# Side-chain changes in a minibinder for chloroplast ribosomal protein L23

The target was the chloroplastic 50S ribosomal protein L23.

Target sequence: MKKIEDSNTLVFIVDLRAGKKKIKDAVKKMYDIQTKKVNTLIRPDGTKKAYVRLTPDYDALDVANKIGII

Starting binder sequence: GEKVYQTRAKDKNGNLYLVRVLYDPEEGTAYAIGMSLEHPKTITLVMEDDVSEDKELKVPVYIEKDGVISKRELTFRLKDGKLLQ

Co-folded model of the target and the binder:
């Protein structure tokens, strides 16, 4: 994902019930990473995307490789 | 404490996925991450309530292909330190 490389950000499709706080908590607990900011967007098809910006201590590309999305 | 499970899974059509579940037995909740191994552009993150080892855990996984998002559903049980289909 281009946004990963340019802004240290991971992109997820998340549960509509998932607020920013829950998303930060889940990402930290599942992958032991710290997030700087989470923004969400609901697409026209009714799915919710979350843009999860990592703190500078973490590299989104390295985390994406660990998760297996690239 | 919280328990982490991970497995490779298949849907009814034989498509392959990677699923990771963080289970909180004290709260009866879970976070699940799922992704298609054939189309790994999209990670799905869901939160489930009323989760226990006695119940089926249904995990939706979204696949984005050519700008179109479709939904799959995987069913598991959490048992003996394993995520079983």
């Amino acid at each position: 994902m281009k946004k990963i490389e340019d802004s240290n950000t991971l992109v997820f499709i998340v549960d509509l019930r998932a607020g920013k706080k829950k998303i930060k908590d889940a990402v930290k607990k599942m992958y032991d990473i710290q997030t700087k900011k989470v923004n969400t967007l609901i697409r026209p098809d009714g799915t919710k995307k979350a843009y999860v910006r990592l703190t500078p201590d973490y590299d989104a590309l390295d985390v994406a490789n660990k998760i297996g999305i690239i | 404490g919280e328990k982490v499970y991970q497995t490779r899974a298949k849907d009814k059509n034989g498509n392959l996925y990677l699923v990771r579940v963080l289970y909180d037995p004290e709260e009866g909740t879970a976070y699940a991450i799922g992704m298609s191994l054939e189309h790994p552009k999209t990670i799905t993150l869901v939160m489930e309530d009323d989760v226990s080892e006695d119940k089926e855990l249904k995990v939706p996984v979204y696949i984005e292909k050519d700008g179109v998002i479709s939904k799959r559903e995987l069913t598991f049980r959490l048992k003996d330190g394993k995520l079983l289909q």

All structures, and all gains, losses and ties in binding, were computed rather than measured.

## Step 1: L to Y at position 22, E to K at position 48

With these changes, predicted binding stayed level with the parent sequence, here the starting binder. Binder L22 had rested against target K29 and M30, whereas tyrosine only grazed M30. Position 48 brushed target R17 with either charge, which suggested that charge mattered little there. Neither change was kept.

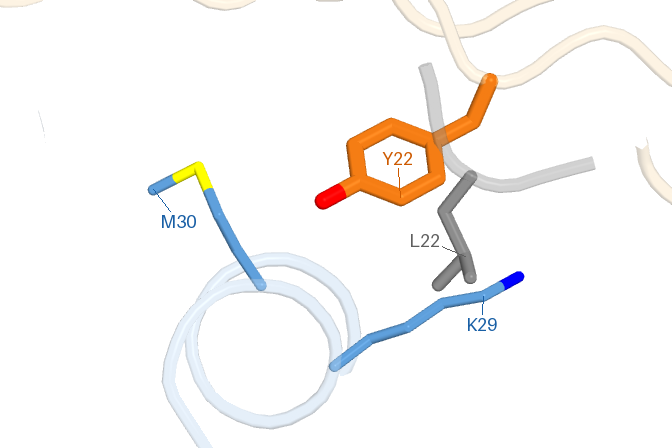
L to Y at position 22 near target K29 and M30, with the old side chain gray, the new one orange and target residues blue. Dashes in these pictures mark polar contacts in a single prediction; only those that persist from model to model count as bonds in the text.

## Step 2: M to Y at position 35, K to F at position 41

The calculations indicated that this pair was neutral toward complex formation. Binder Y35 preserved the packing on target G68 and I69 and added hydrogen bonds to the backbone of I67 through I69, while binder F41 settled against target M1. The extra contacts brought no net gain, and the parent sequence stood.

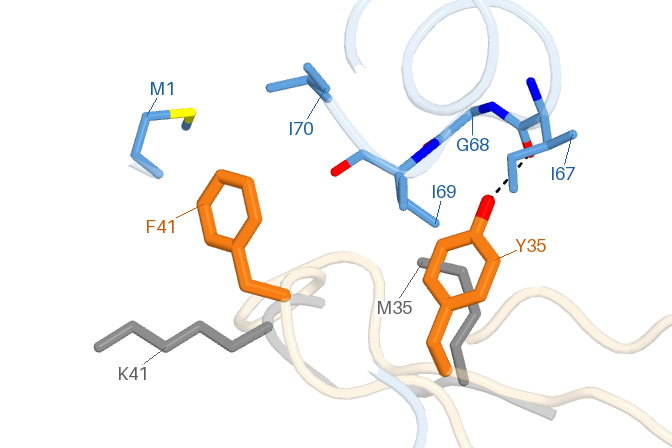
M to Y at position 35 and K to F at position 41, with target M1 and I67 through I70.

## Step 3: Y to L at position 31

Against the parent sequence, leucine was predicted to leave binding about the same. Binder Y31 had hydrogen-bonded to target D25 and leaned on A26. Leucine, lacking a hydroxyl, gave up the bond but lay against A26 and K29 on the target helix. The bond therefore looked dispensable, though tyrosine was retained.

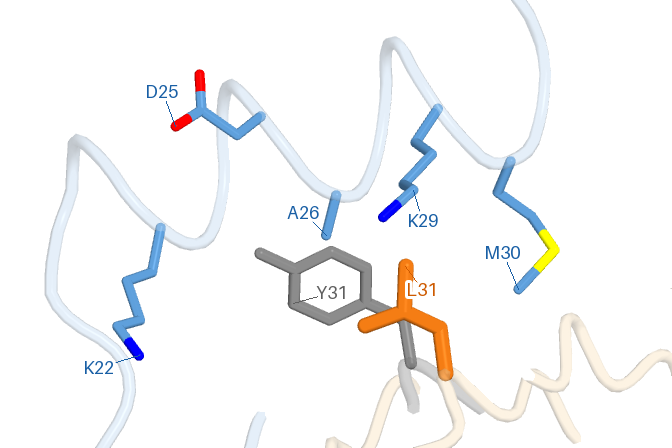
Y to L at position 31, with target D25, A26 and K29.

## Step 4: Y to M at position 31, I to Q at position 69

For modelled binding, these changes were neutral. Binder M31 still touched target A26 without bonding to D25. Binder Q69 stayed on target I13 and replaced packing against R43 with hydrogen bonds to R43 and D45. Polar gains may have offset packing lost elsewhere, and neither change went forward.

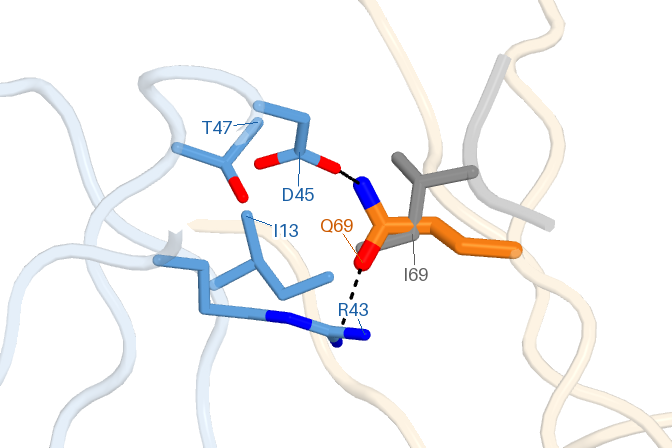
I to Q at position 69, with target I13, R43 and D45.

## Step 5: I to K at position 33, L to I at position 45

This pair amounted to a predicted downgrade and was dropped. Binder I33 had sat against target M30 and Y31, while binder L45 had paired its backbone with target I13 and D15 and packed against V14 and A26. The variant could not be placed reliably. Burying a lysine was a plausible cost, but the changes could not be judged separately here.

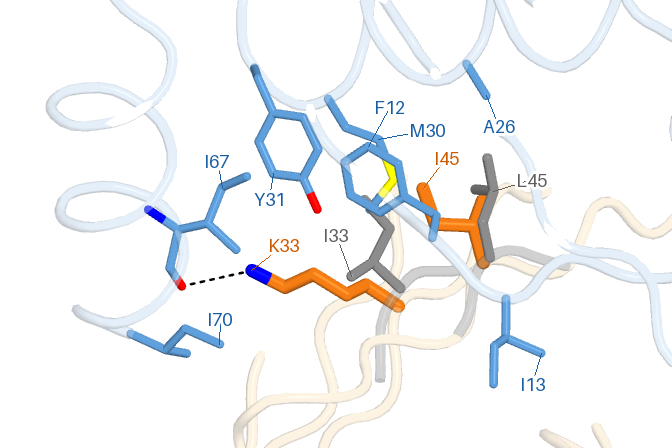
I to K at position 33 and L to I at position 45, with target F12, A26, M30 and Y31.

## Step 6: L to E at position 45

Glutamate seemed to diminish predicted affinity and was rejected. No trustworthy arrangement of the complex emerged, so only the old contacts offered a clue. Binder L45 had faced target V14 and A26, nonpolar neighbors that would probably do little to compensate a carboxylate for shedding its water.

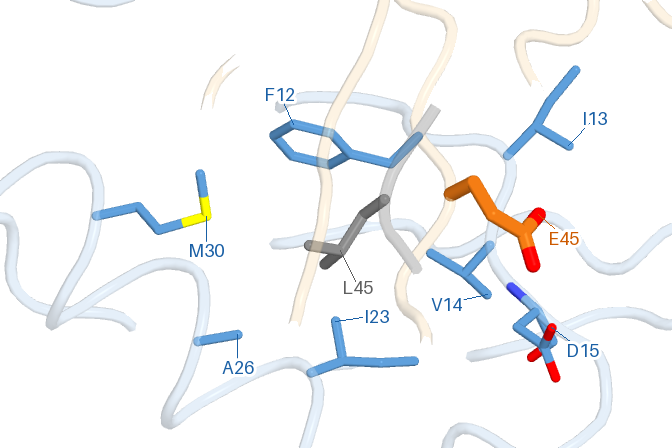
L to E at position 45, with target V14, I23 and A26.

## Step 7: Y to I at position 31, M to P at position 47

With these changes, computed binding deteriorated, and both were discarded. The variant gave no dependable bound structure. Binder M47 had made a backbone hydrogen bond to target R17 and contacted A18 and K22. Proline lacks an amide hydrogen and fits strands poorly, making it the likelier cause, especially as binder position 31 had tolerated other nonpolar residues.

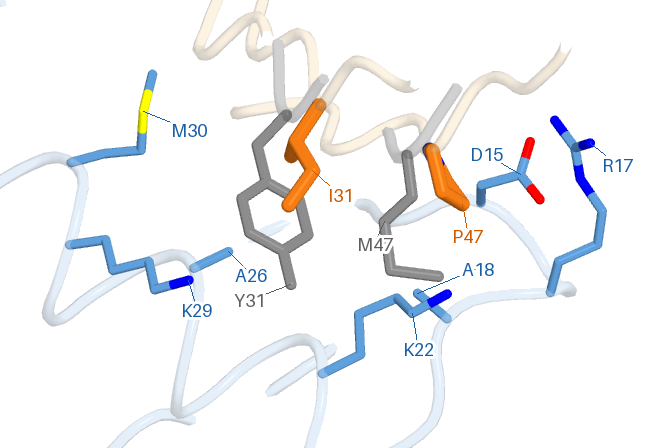
Y to I at position 31 and M to P at position 47, with target R17, A18, K22 and A26.

## Step 8: L to N at position 18

The calculations indicated that asparagine favored complex formation. Binder L18 had hardly reached target I67, whereas N18 hydrogen-bonded to the backbone of G68, near the target's C terminus. A short amide apparently suited this spot because it could satisfy a backbone group that leucine could not. Although binder M35 and I43 lost their packing on target I69, the variant became the parent sequence.

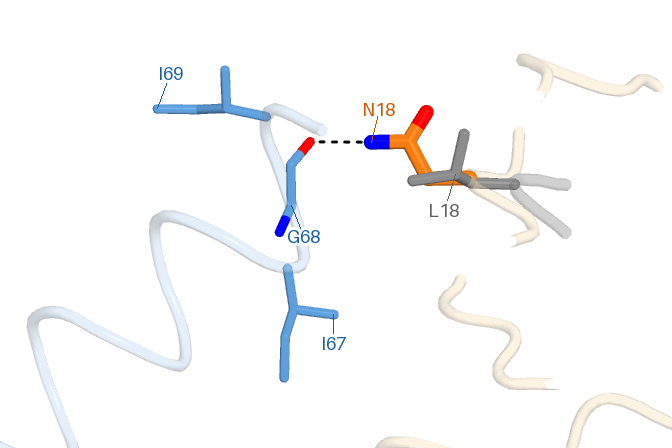
L to N at position 18, with target I67, G68 and I69.

## Step 9: Y to I at position 62, I to M at position 69

Against the new parent sequence, this pair was predicted to make a poorer binder. Binder I62 held on to target I13 but lost the tyrosine's contact with T47. Binder M69 only skimmed target R43 and D45, where isoleucine had packed against I13 and R43. Thinner coverage of this patch may have been responsible, and neither change was kept.

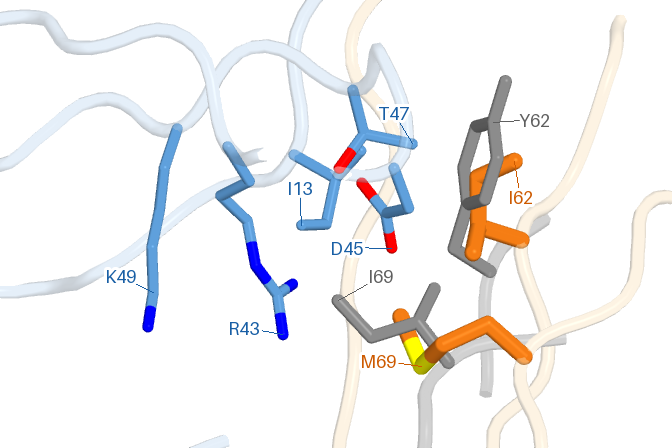
Y to I at position 62 and I to M at position 69, with target I13, R43, D45 and T47.

## Step 10: I to T at position 69

For predicted binding, threonine was neutral and was not adopted. It traded packing on target I13 and R43 for a hydrogen bond to D45, while binder E64 gained a salt bridge to target R43. As with glutamine, polar contacts appeared able to stand in for nonpolar ones here.

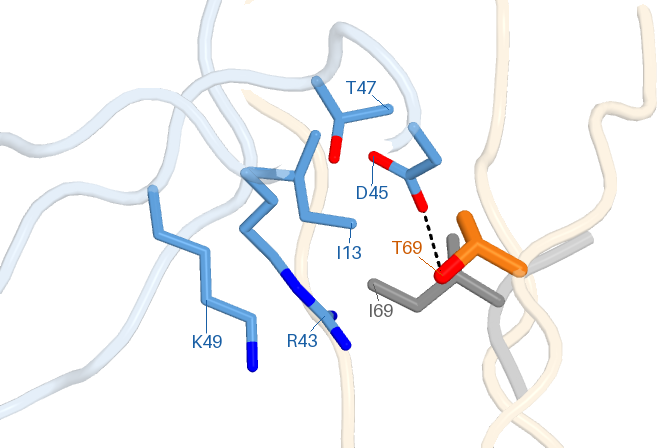
I to T at position 69, with target I13, R43 and D45.

## Step 11: V to I at position 4, E to L at position 48

Together these changes were a predicted upgrade, and both entered the parent sequence. Binder I4 just reached target K29, and position 48 had no lasting target contact before or after. Elsewhere, binder G67 gained a backbone hydrogen bond to target R43, and binder I69 met target T47. The contacts of the changed residues did not explain the gain.

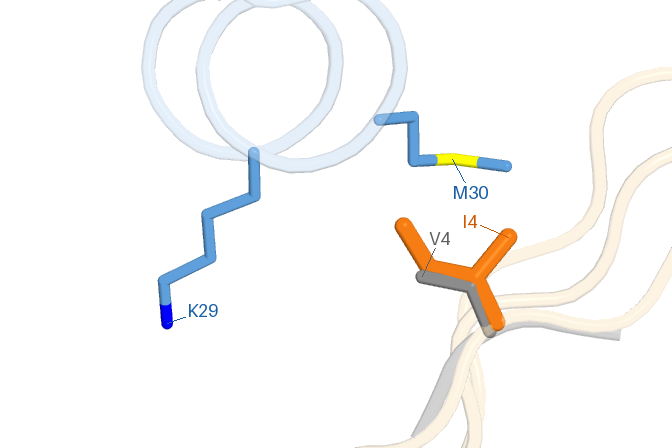
V to I at position 4, with target K29 and M30.

## Step 12: R to E at position 8, A to I at position 32

This pair seemed to lower computed affinity and was set aside. Binder R8 had lightly touched target G68 and I70, and glutamate lost even that. Position 32 grazed target M30 either way. A negative charge near the target's C terminus or added bulk in the binder's sheet might have hurt, but such faint contacts settled nothing.

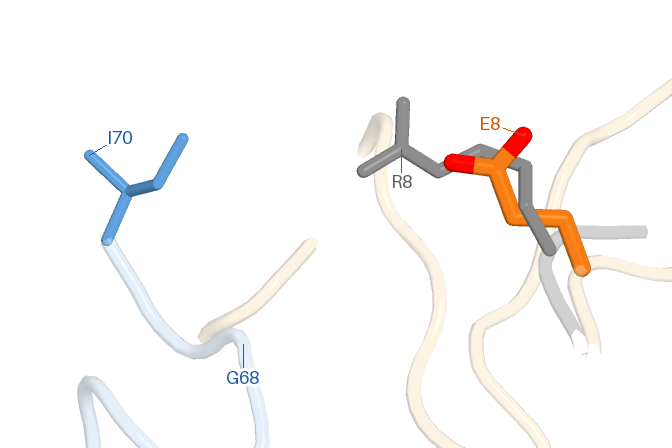
R to E at position 8, with target G68 and I70.

## Step 13: Y to F at position 31

With phenylalanine, predicted binding remained about that of the parent sequence, which was retained. Removing the hydroxyl eliminated the hydrogen bond to target D25, while the ring lay against K22 and A26. Like leucine and methionine, it suggested that nonpolar contact with the helix was sufficient.

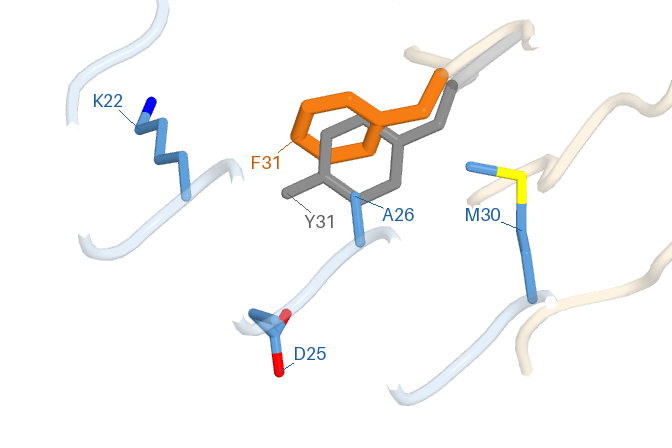
Y to F at position 31, with target K22, D25 and A26.

## Step 14: E to T at position 2, D to N at position 49

The calculations indicated that these changes disfavored complex formation. Binder E2 had formed a salt bridge with target K29, and binder D49 with target R17, but neither uncharged replacement held a stable contact. Lost charge pairing was the likely cause, though the share of each was unknown. Both acidic residues stayed.

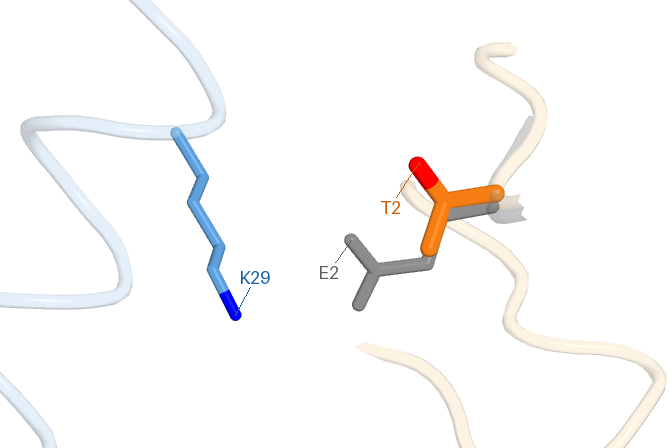
E to T at position 2, with target K29.

## Step 15: L to I at position 45

Against the parent sequence, isoleucine alone was predicted to give a weaker binder, so leucine stayed. The backbone hydrogen bonds to target I13 and D15 survived, but the side chain now touched F12 and V14 on the target strand and no longer reached I23 or A26 on the helix. Branching next to the backbone probably made it the wrong shape to span that gap.

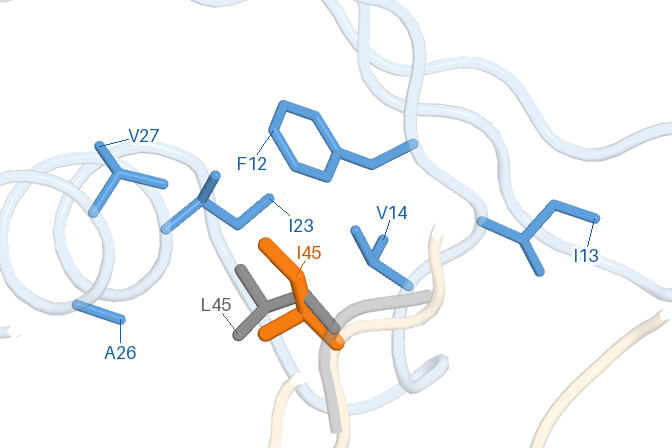
L to I at position 45, with target F12, V14, I23 and A26.

## Step 16: R to K at position 8, I to L at position 43

For modelled binding, this pair was beneficial, and both changes were carried forward. Binder K8 packed against target I70, which arginine had only brushed. Binder L43 kept the backbone pairing with target V11 and I13 and the contact with F12, but let go of I67. Binder I33 and L45 also closed onto target F12. A snugger fit around that ring may have helped, although neither change was tested alone.

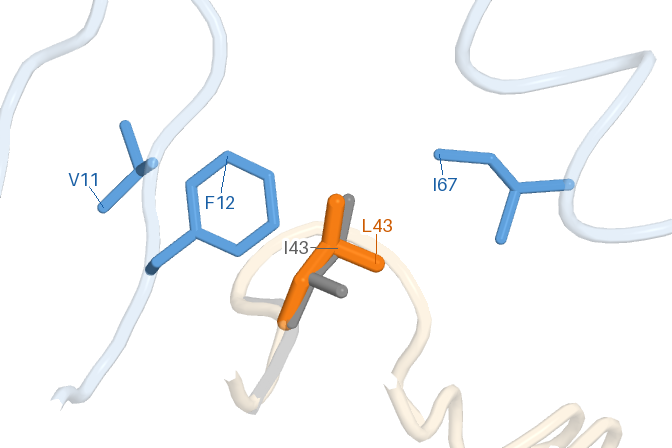
I to L at position 43, with target V11, F12 and I67.

## Step 17: L to D at position 22, M to L at position 35

These changes amounted to a large predicted downgrade and were rejected. Binder D22 lost the packing on target K29 and lay against M30, while binder L35 touched target I67 and G68 as methionine had. Binder I33 and L45 both came away from target F12. Since tyrosine at position 22 had lost packing without evident harm, a charge pressed against nonpolar M30 was the stronger suspect, though the change at position 35 may have contributed.

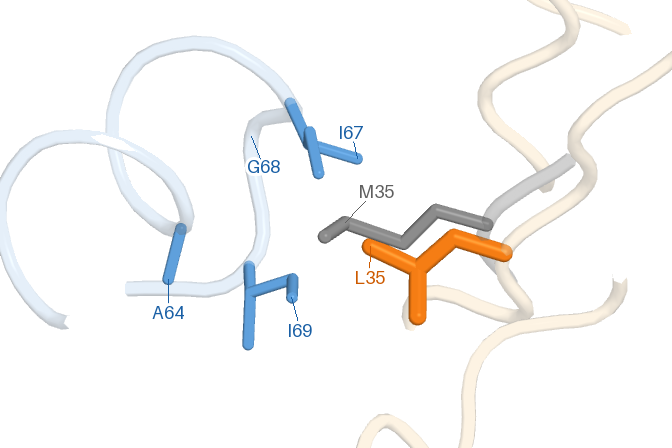
M to L at position 35, with target I67 and G68.

## Step 18: L to F at position 22, L to F at position 45

The two phenylalanines seemed to leave predicted affinity intact. Binder F22 covered target K29 and M30 as leucine had. Binder F45 preserved the backbone pairing and still bridged target V14, I23 and A26, losing F12 but reaching A18 and K22. Both sites apparently had room for a ring, but the parent sequence stood.

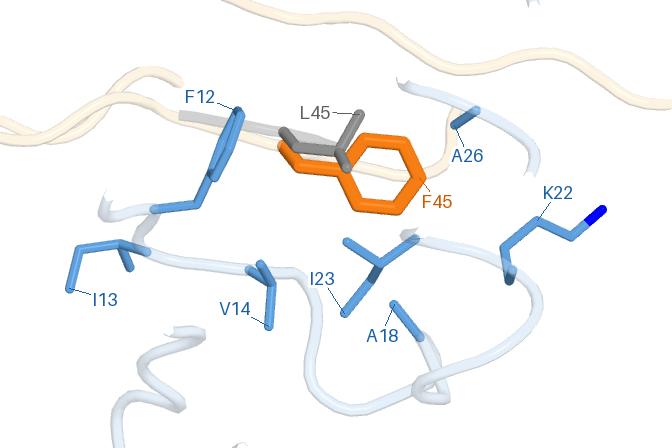
L to F at position 45, with target V14, A18, K22, I23 and A26.

## The resulting design and the target's preferences

The best design came from step 16 and was predicted to bind far better than the start. It carried V to I at position 4, R to K at position 8, L to N at position 18, I to L at position 43 and E to L at position 48.

Final binder sequence: GEKIYQTKAKDKNGNLYNVRVLYDPEEGTAYAIGMSLEHPKTLTLVMLDDVSEDKELKVPVYIEKDGVISKRELTFRLKDGKLLQ

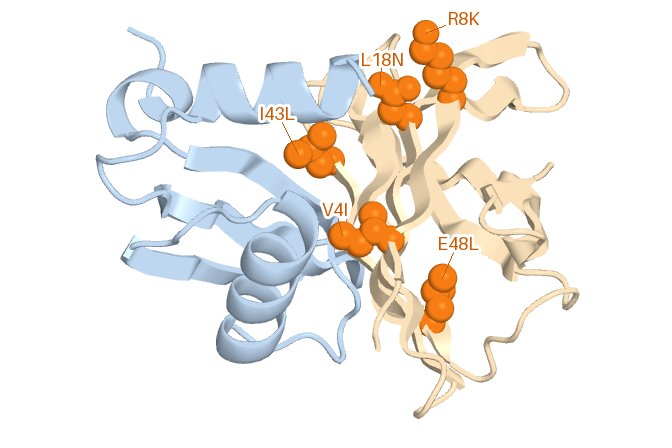
The whole final complex, with the target pale blue, the binder pale orange and side chains that differ from the start as orange spheres.

The predictions favored a binder strand, running through positions 43, 45 and 47, that paired its backbone with the target from V11 to R17. Binder position 45 did best with a nonpolar residue able to reach the target helix, either leucine or phenylalanine. Beside it, binder L43, I33 and L22 formed a hydrophobic surface over target F12 and M30, while binder position 31 accepted several sizeable nonpolar residues.

Around that core, the models favored asparagine at binder position 18 for the target's C-terminal backbone, the only gain traced to a single change. They also favored designs with binder K8 against target I70, acidic residues at positions 2 and 49 facing target K29 and R17, and binder Y62 over target I13. Binder position 69 could either pack or hydrogen-bond.

The predictions argued most directly against glutamate or isoleucine at binder position 45. On the less certain evidence of paired changes, they also discouraged charged residues at positions 22 and 33, glutamate at position 8, and proline in the pairing strand.